The target is a thiamine-binding protein domain-containing protein from Bacillota.

Target sequence (possibly a single domain of the protein): MPVVEVKVLPIGTDEASISSYIRDCYAIADSAIGVNVTLTPTSTILEGSLANIFPVVEAMHRSPFYHGADRVVTTMTIDDRQDKPLDMVSLVTSVISDDALL

Starting nanobody, numbered sequentially along the chain: EVQLVESGGGVVQPGGSLRLSCVASRIDISGEEMAWYRQTPGNQRDWLATIFSLDILSYADSVKGRFTVSRDNAKNTVYLQMNSLRPEDTALYYCRDDDNDYWGQGTLVTVSS

All structures and binding effects here are computational predictions, and none comes from an experiment.

## Mutant 1: T50L

Does T50L, in the binder's CDR2 loop, render it less effective at binding the target?

Result: Yes, it is predicted to be much less effective. In the starting design, T50 lies against target Y66 and hydrogen-bonds to it. With leucine, no reliable binding pose emerges. Leucine is larger and has no hydroxyl, so it may both crowd the tyrosine and forfeit the bond. The starting design remains the parent.

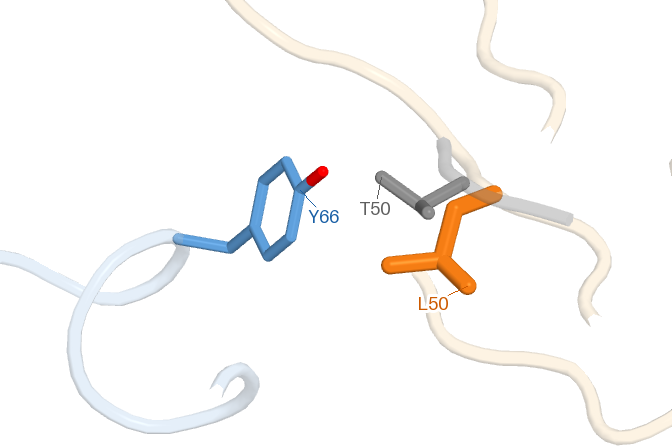
T50L beside target Y66, with the old side chain in gray, the new one in orange and target residues in blue. Dashes in these pictures mark polar contacts in a single prediction; the text counts only contacts that most of the models share.

## Mutant 2: L57D and S58W

Do L57D and S58W, both in CDR2, leave the binder's affinity intact?

Result: Predicted affinity actually increases. In the parent, L57 only grazes target I28, and S58 scarcely reaches target I28, S63 and H67. Now D57 makes a backbone hydrogen bond with target S31, while W58 spreads across the helical target residues D24, I28, S63, Y66 and H67. Binder F52 trades target R62 and Y66 for I28, and binder I56 reaches target A32.

The broad tryptophan ring plausibly covers surface that serine leaves bare, though this mutant cannot divide the credit between the substitutions. Both pass into the new parent.

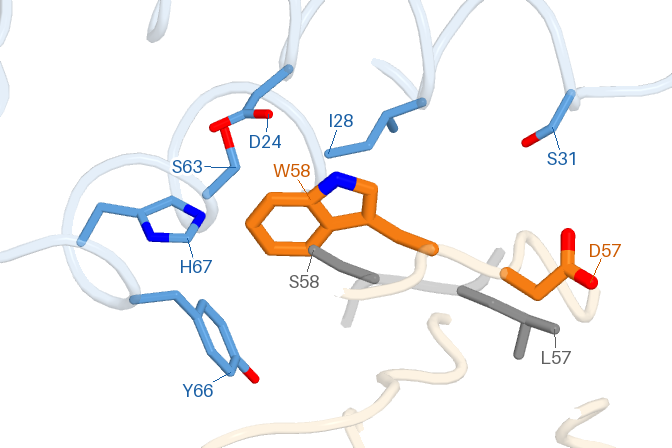
S58W and L57D with target D24, I28, S31, S63, Y66 and H67.

## Mutant 3: A35I

Is binding to the target preserved in the A35I mutant?

Result: No, predicted binding is sharply reduced. A35, in the binder's CDR1, has only a glancing contact with target Y66, and the isoleucine mutant finds no convincing pose. A light contact need not mean spare room: the branched side chain probably does not fit beside the tyrosine. The parent keeps A35.

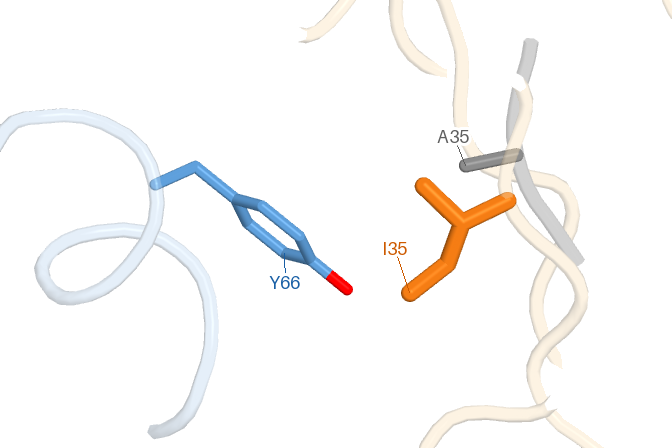
A35I next to target Y66.

## Mutant 4: F52S and L54F

Is the interaction likely to be reinforced by the CDR2 substitutions F52S and L54F?

Result: No, it is predicted to be badly undermined. Binder F52 rests on target I28 and A59, whereas serine holds no stable contact. F54 sits on target P55, as leucine does. Binder K64 gains a salt bridge to target D24, but target Y66 loses its packing with binder E33 and its hydrogen bond with binder T50.

Removing the ring from a hydrophobic patch is a plausible cause, although L54F may contribute. Neither substitution is kept.

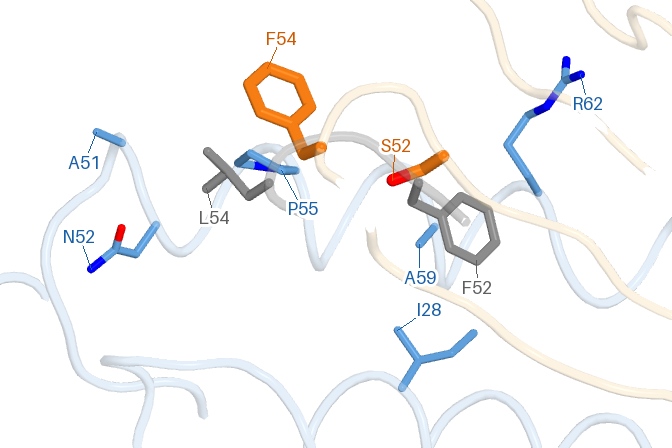
L54F and F52S with target I28, A51, N52, P55, A59 and R62.

## Mutant 5: S53A

Does S53A, in CDR2, make the binder less effective?

Result: No, it is predicted to be about equally effective. Serine brushes target P55 and E58, and alanine brushes only P55. The hydroxyl appears to add little, and another small residue serves as well. The parent retains S53.

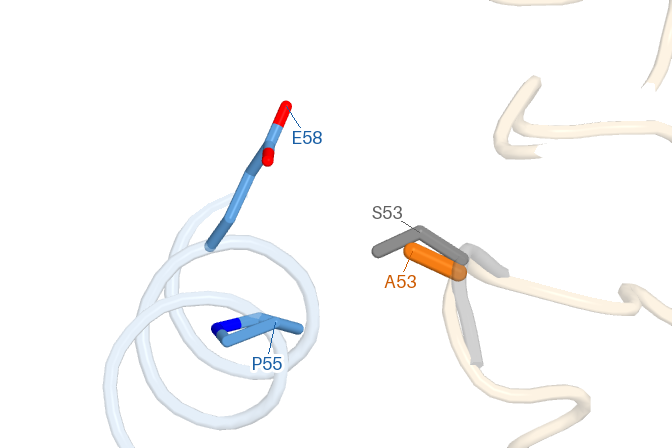
S53A near target P55 and E58.

## Mutant 6: I56F

Does I56F, in CDR2, leave affinity intact?

Result: No, predicted affinity drops steeply. Binder I56 nestles among target I28, A32, P55 and V56, a nonpolar patch well suited to an aliphatic side chain. With phenylalanine, the complex cannot be modelled with confidence. Both residues are hydrophobic, so the likely problem is the size and shape of the rigid ring. I56 stays.

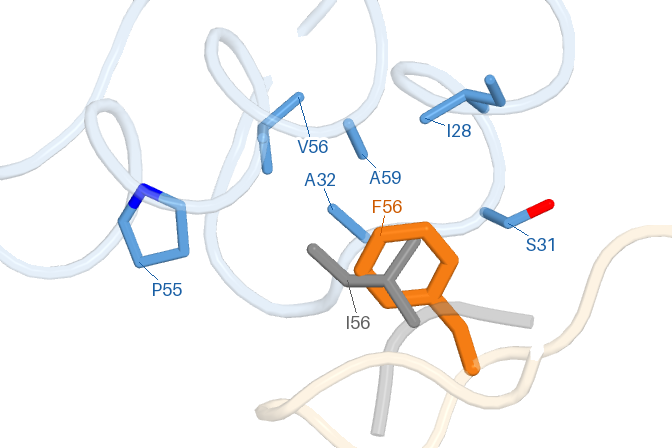
I56F among target I28, S31, A32, P55, V56 and A59.

## Mutant 7: D98S

Is binding preserved with D98S, in the binder's CDR3?

Result: Preserved and improved, according to the prediction. Aspartate hydrogen-bonds to target Y66 and lies against it, while serine keeps only the hydrogen bond. The contacts alone do not explain the gain. One possibility is that a negative charge is costly here, since a carboxylate is hard to strip of water. S98 joins D57 and W58 in the new parent.

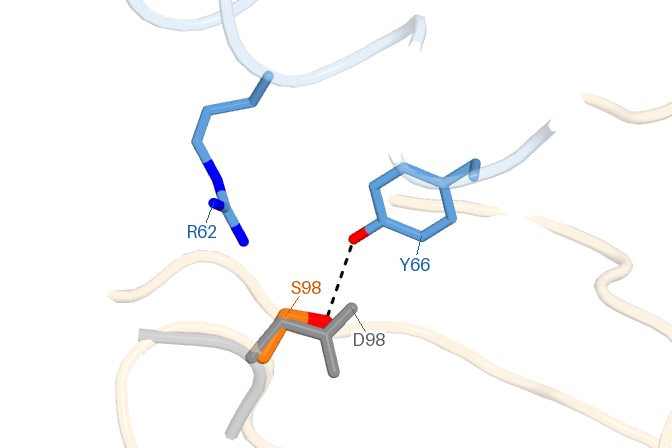
D98S with target R62 and Y66.

## Mutant 8: F52H and L54K

Are F52H and L54K together likely to reinforce the interaction?

Result: No, they are predicted to weaken it. Unlike phenylalanine, H52 misses target I28. It lies against target P55, E58 and A59 and hydrogen-bonds to E58. K54 keeps leucine's contact with target P55.

Binder D99 gains a salt bridge to target R62, but binder T50, I56 and D57 lose their links to target Y66, A32 and S31, respectively. The new polar contacts seem a poor exchange for the parent's CDR2 fit, and both substitutions are dropped.

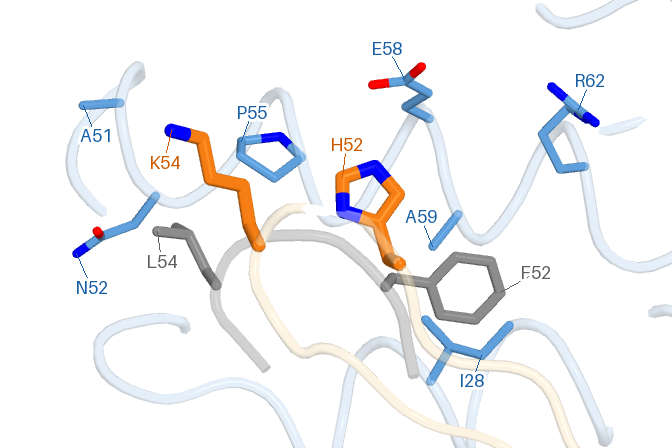
F52H and L54K with target I28, A51, N52, P55, E58, A59 and R62.

## Mutant 9: S53Y

Does S53Y render the binder less effective?

Result: Yes, far less effective in the prediction. Where serine just skims target P55, tyrosine presses on it and hydrogen-bonds to target E58. However, binder F52 moves from target I28 toward E58 and R62, binder I56 leaves target A32, and binder D57 loses its backbone bond to target S31.

Since alanine is tolerated here, bulk probably shifts the loop, costing its neighbours more than the tyrosine gains. The parent is unchanged.

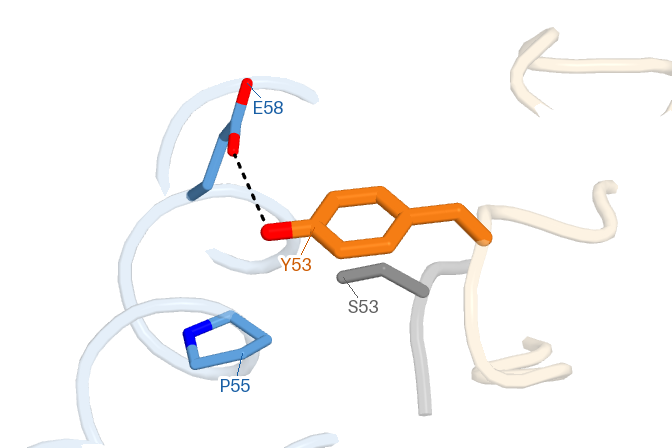
S53Y with target P55 and E58.

## Mutant 10: F52E and S98M

Do F52E and S98M leave affinity intact?

Result: No, predicted affinity falls a long way. In the parent, F52 covers target I28 and A59, and S98 hydrogen-bonds to target Y66. The mutant has no dependable pose. Glutamate brings a charge to a nonpolar patch, and methionine lacks serine's hydroxyl, so either or both could be responsible. Neither is carried forward.

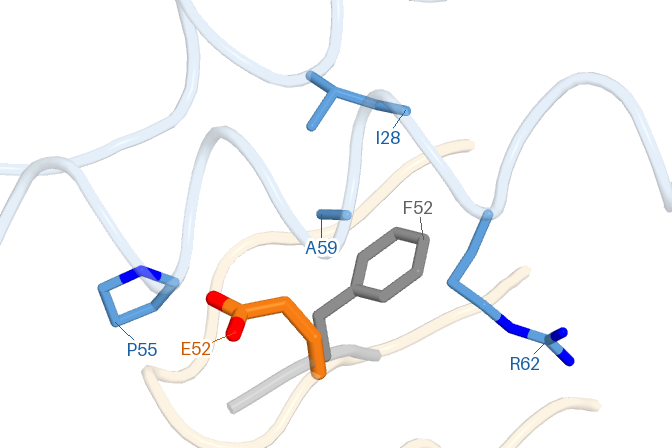
F52E with target I28, P55, A59 and R62, the mutant overlaid on the parent's pose.

## Mutant 11: E33F and L54Y

Is binding preserved with E33F in CDR1 and L54Y in CDR2?

Result: No, predicted binding is greatly reduced. Binder E33 lies along target R62 and Y66, forming a salt bridge with the arginine and a hydrogen bond with the tyrosine, while binder L54 touches target P55. No credible pose is found for the mutant. Phenylalanine can make neither of glutamate's polar bonds, a likely cost, but the effect of L54Y cannot be separated out. Both are discarded.

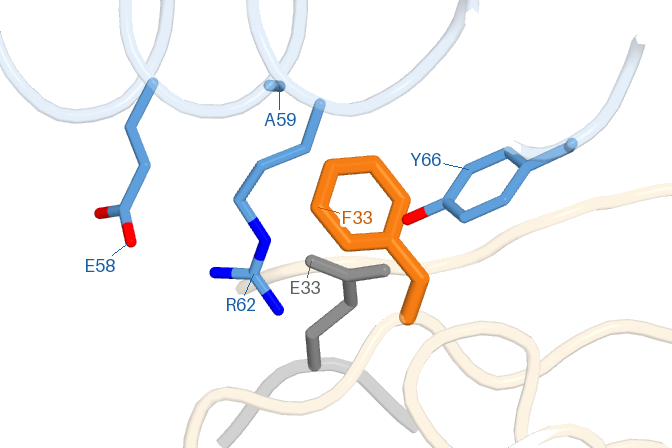
E33F with target E58, A59, R62 and Y66.

## Mutant 12: W58Q

Is W58Q likely to reinforce the interaction?

Result: No, it is predicted to undermine it severely. Glutamine still touches target I28, and it hydrogen-bonds to target S63 and the backbone of D24, but it gives up tryptophan's packing on D24, S63, Y66 and H67. Binder T50 and D57 also lose their hydrogen bonds to the target, and binder I56 slips off target V56.

Hydrogen bonds apparently cannot replace broad aromatic coverage here, which supports a major role for W58 in mutant 2. The tryptophan stays.

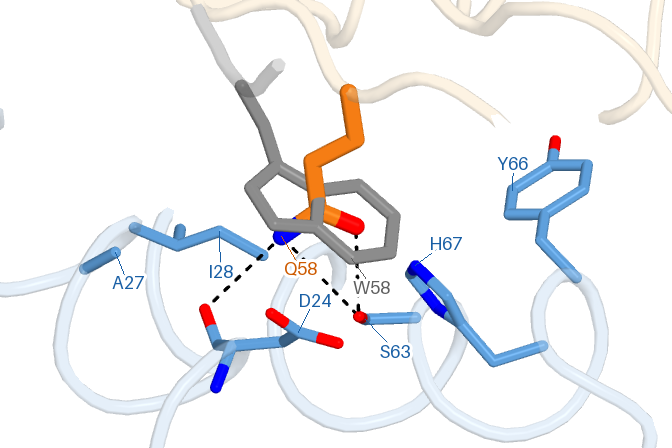
W58Q with target D24, A27, I28, S63, Y66 and H67.

## Mutant 13: F52L and S53R

Do F52L and S53R make the binder less effective?

Result: Yes, the prediction is much poorer. L52 keeps phenylalanine's contact with target A59 but exchanges I28 for E58. R53 reaches beyond serine to lie on target P55 and form a salt bridge with target E58. Binder T50, I56 and D57 again lose their links to target Y66, A32 and S31, and binder D61 approaches the like-charged target D24.

The resemblance to S53Y suggests another shifted loop, though either substitution could cause it. Neither is retained.

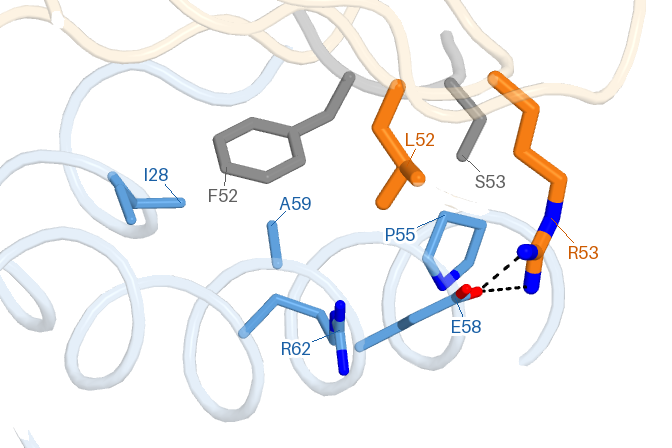
F52L and S53R with target I28, P55, E58, A59 and R62.

## Mutant 14: F52H

Does F52H on its own leave affinity intact?

Result: No, predicted affinity drops substantially. Histidine keeps the contact with target A59 and hydrogen-bonds to target E58, but abandons target I28. Binder I56, D57 and W58 lose contacts with target A32, S31 and H67, respectively, despite a new salt bridge between binder D99 and target R62.

This isolates position 52 and suggests that its ring needs to be nonpolar. Mutant 8 suffers less, so L54K may soften the loss, for reasons the contacts leave unclear. F52 stays.

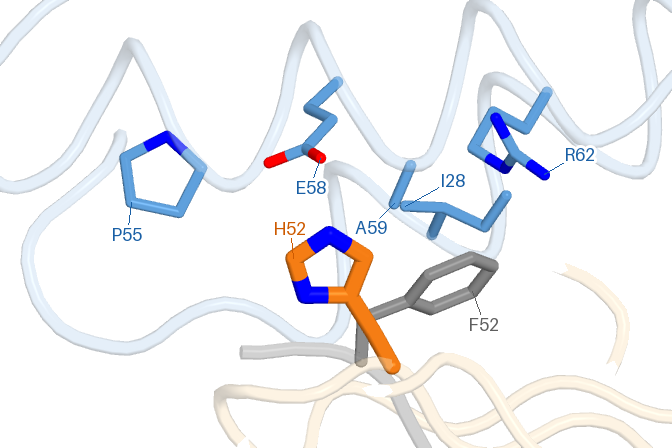
F52H with target I28, P55, E58, A59 and R62.

## Mutant 15: E33L

Is binding preserved in the E33L mutant?

Result: No, predicted binding is heavily reduced. Leucine is close to glutamate in size but cannot supply its salt bridge to target R62 or its hydrogen bond to target Y66, and no trustworthy pose results. In line with mutant 11, this suggests that the carboxylate itself matters. The parent keeps E33.

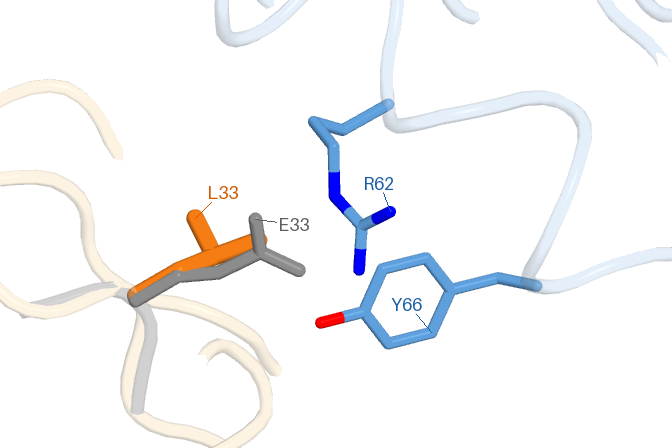
E33L with target R62 and Y66, the mutant overlaid on the parent's pose.

## Mutant 16: S98R

Is S98R likely to reinforce the interaction?

Result: No, predicted binding is left about as it is. Like serine, arginine hydrogen-bonds to target Y66. It also lies against that ring and makes a backbone hydrogen bond with target R62, but repulsion between the two arginines may cancel these gains. The position evidently has room for a long side chain. The parent keeps S98.

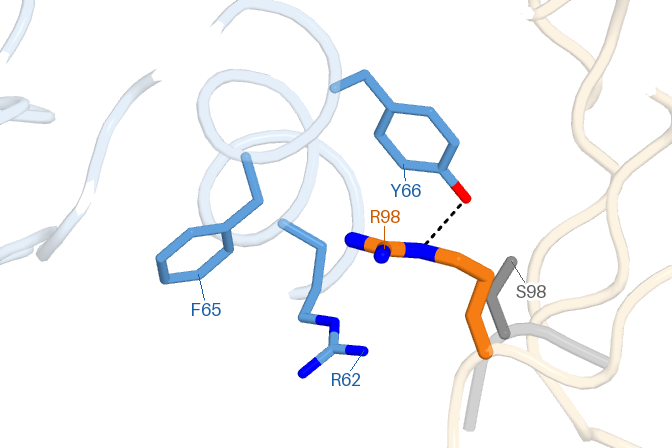
S98R with target R62, F65 and Y66.

## What the target wants

The best design is mutant 7, carrying L57D, S58W and D98S. It is predicted to bind far better than the starting design, with moderate confidence in the modelled interface.

Final sequence: EVQLVESGGGVVQPGGSLRLSCVASRIDISGEEMAWYRQTPGNQRDWLATIFSLDIDWYADSVKGRFTVSRDNAKNTVYLQMNSLRPEDTALYYCRDSDNDYWGQGTLVTVSS

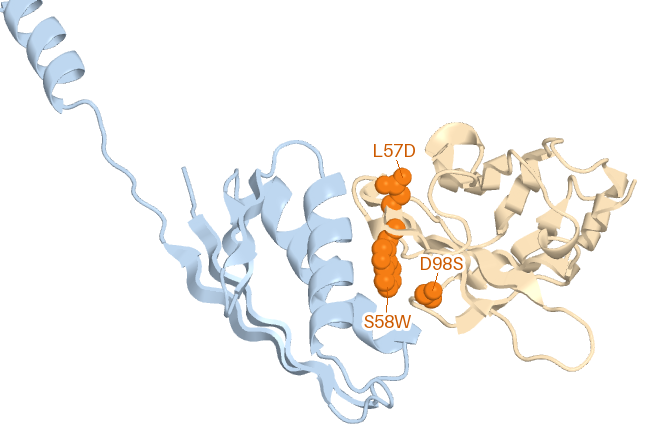
The whole final complex, with the target in pale blue, the binder in pale orange and the side chains that differ from the start as orange spheres.

The predictions favor a binder that surrounds target Y66. Binder E33, T50 and S98 hydrogen-bond to it, while W58 and the framework residues Y37 and W47 lie against it. Position 33 is best left as a glutamate that also pairs with target R62, and positions 35 and 50 as alanine and threonine. At 98, serine or arginine is preferred to aspartate.

Across the neighbouring helical surface, the predictions favor well-fitted hydrophobic side chains in CDR2: tryptophan at 58 spanning target D24, I28, S63, Y66 and H67, phenylalanine at 52 on target I28 and A59, and isoleucine at 56 among target I28, A32, P55 and V56. Binder D57 adds a backbone bond to target S31 and L54 rests on target P55, though neither position is tested alone.

The predictions argue against added bulk at binder positions 35, 50, 53 and 56, nonpolar replacements at 33, and polar ones at 52 and 58. They also discourage reaching for target E58: every mutant that bonds to it loses the CDR2 contacts with target S31 and A32 and is predicted to bind less well.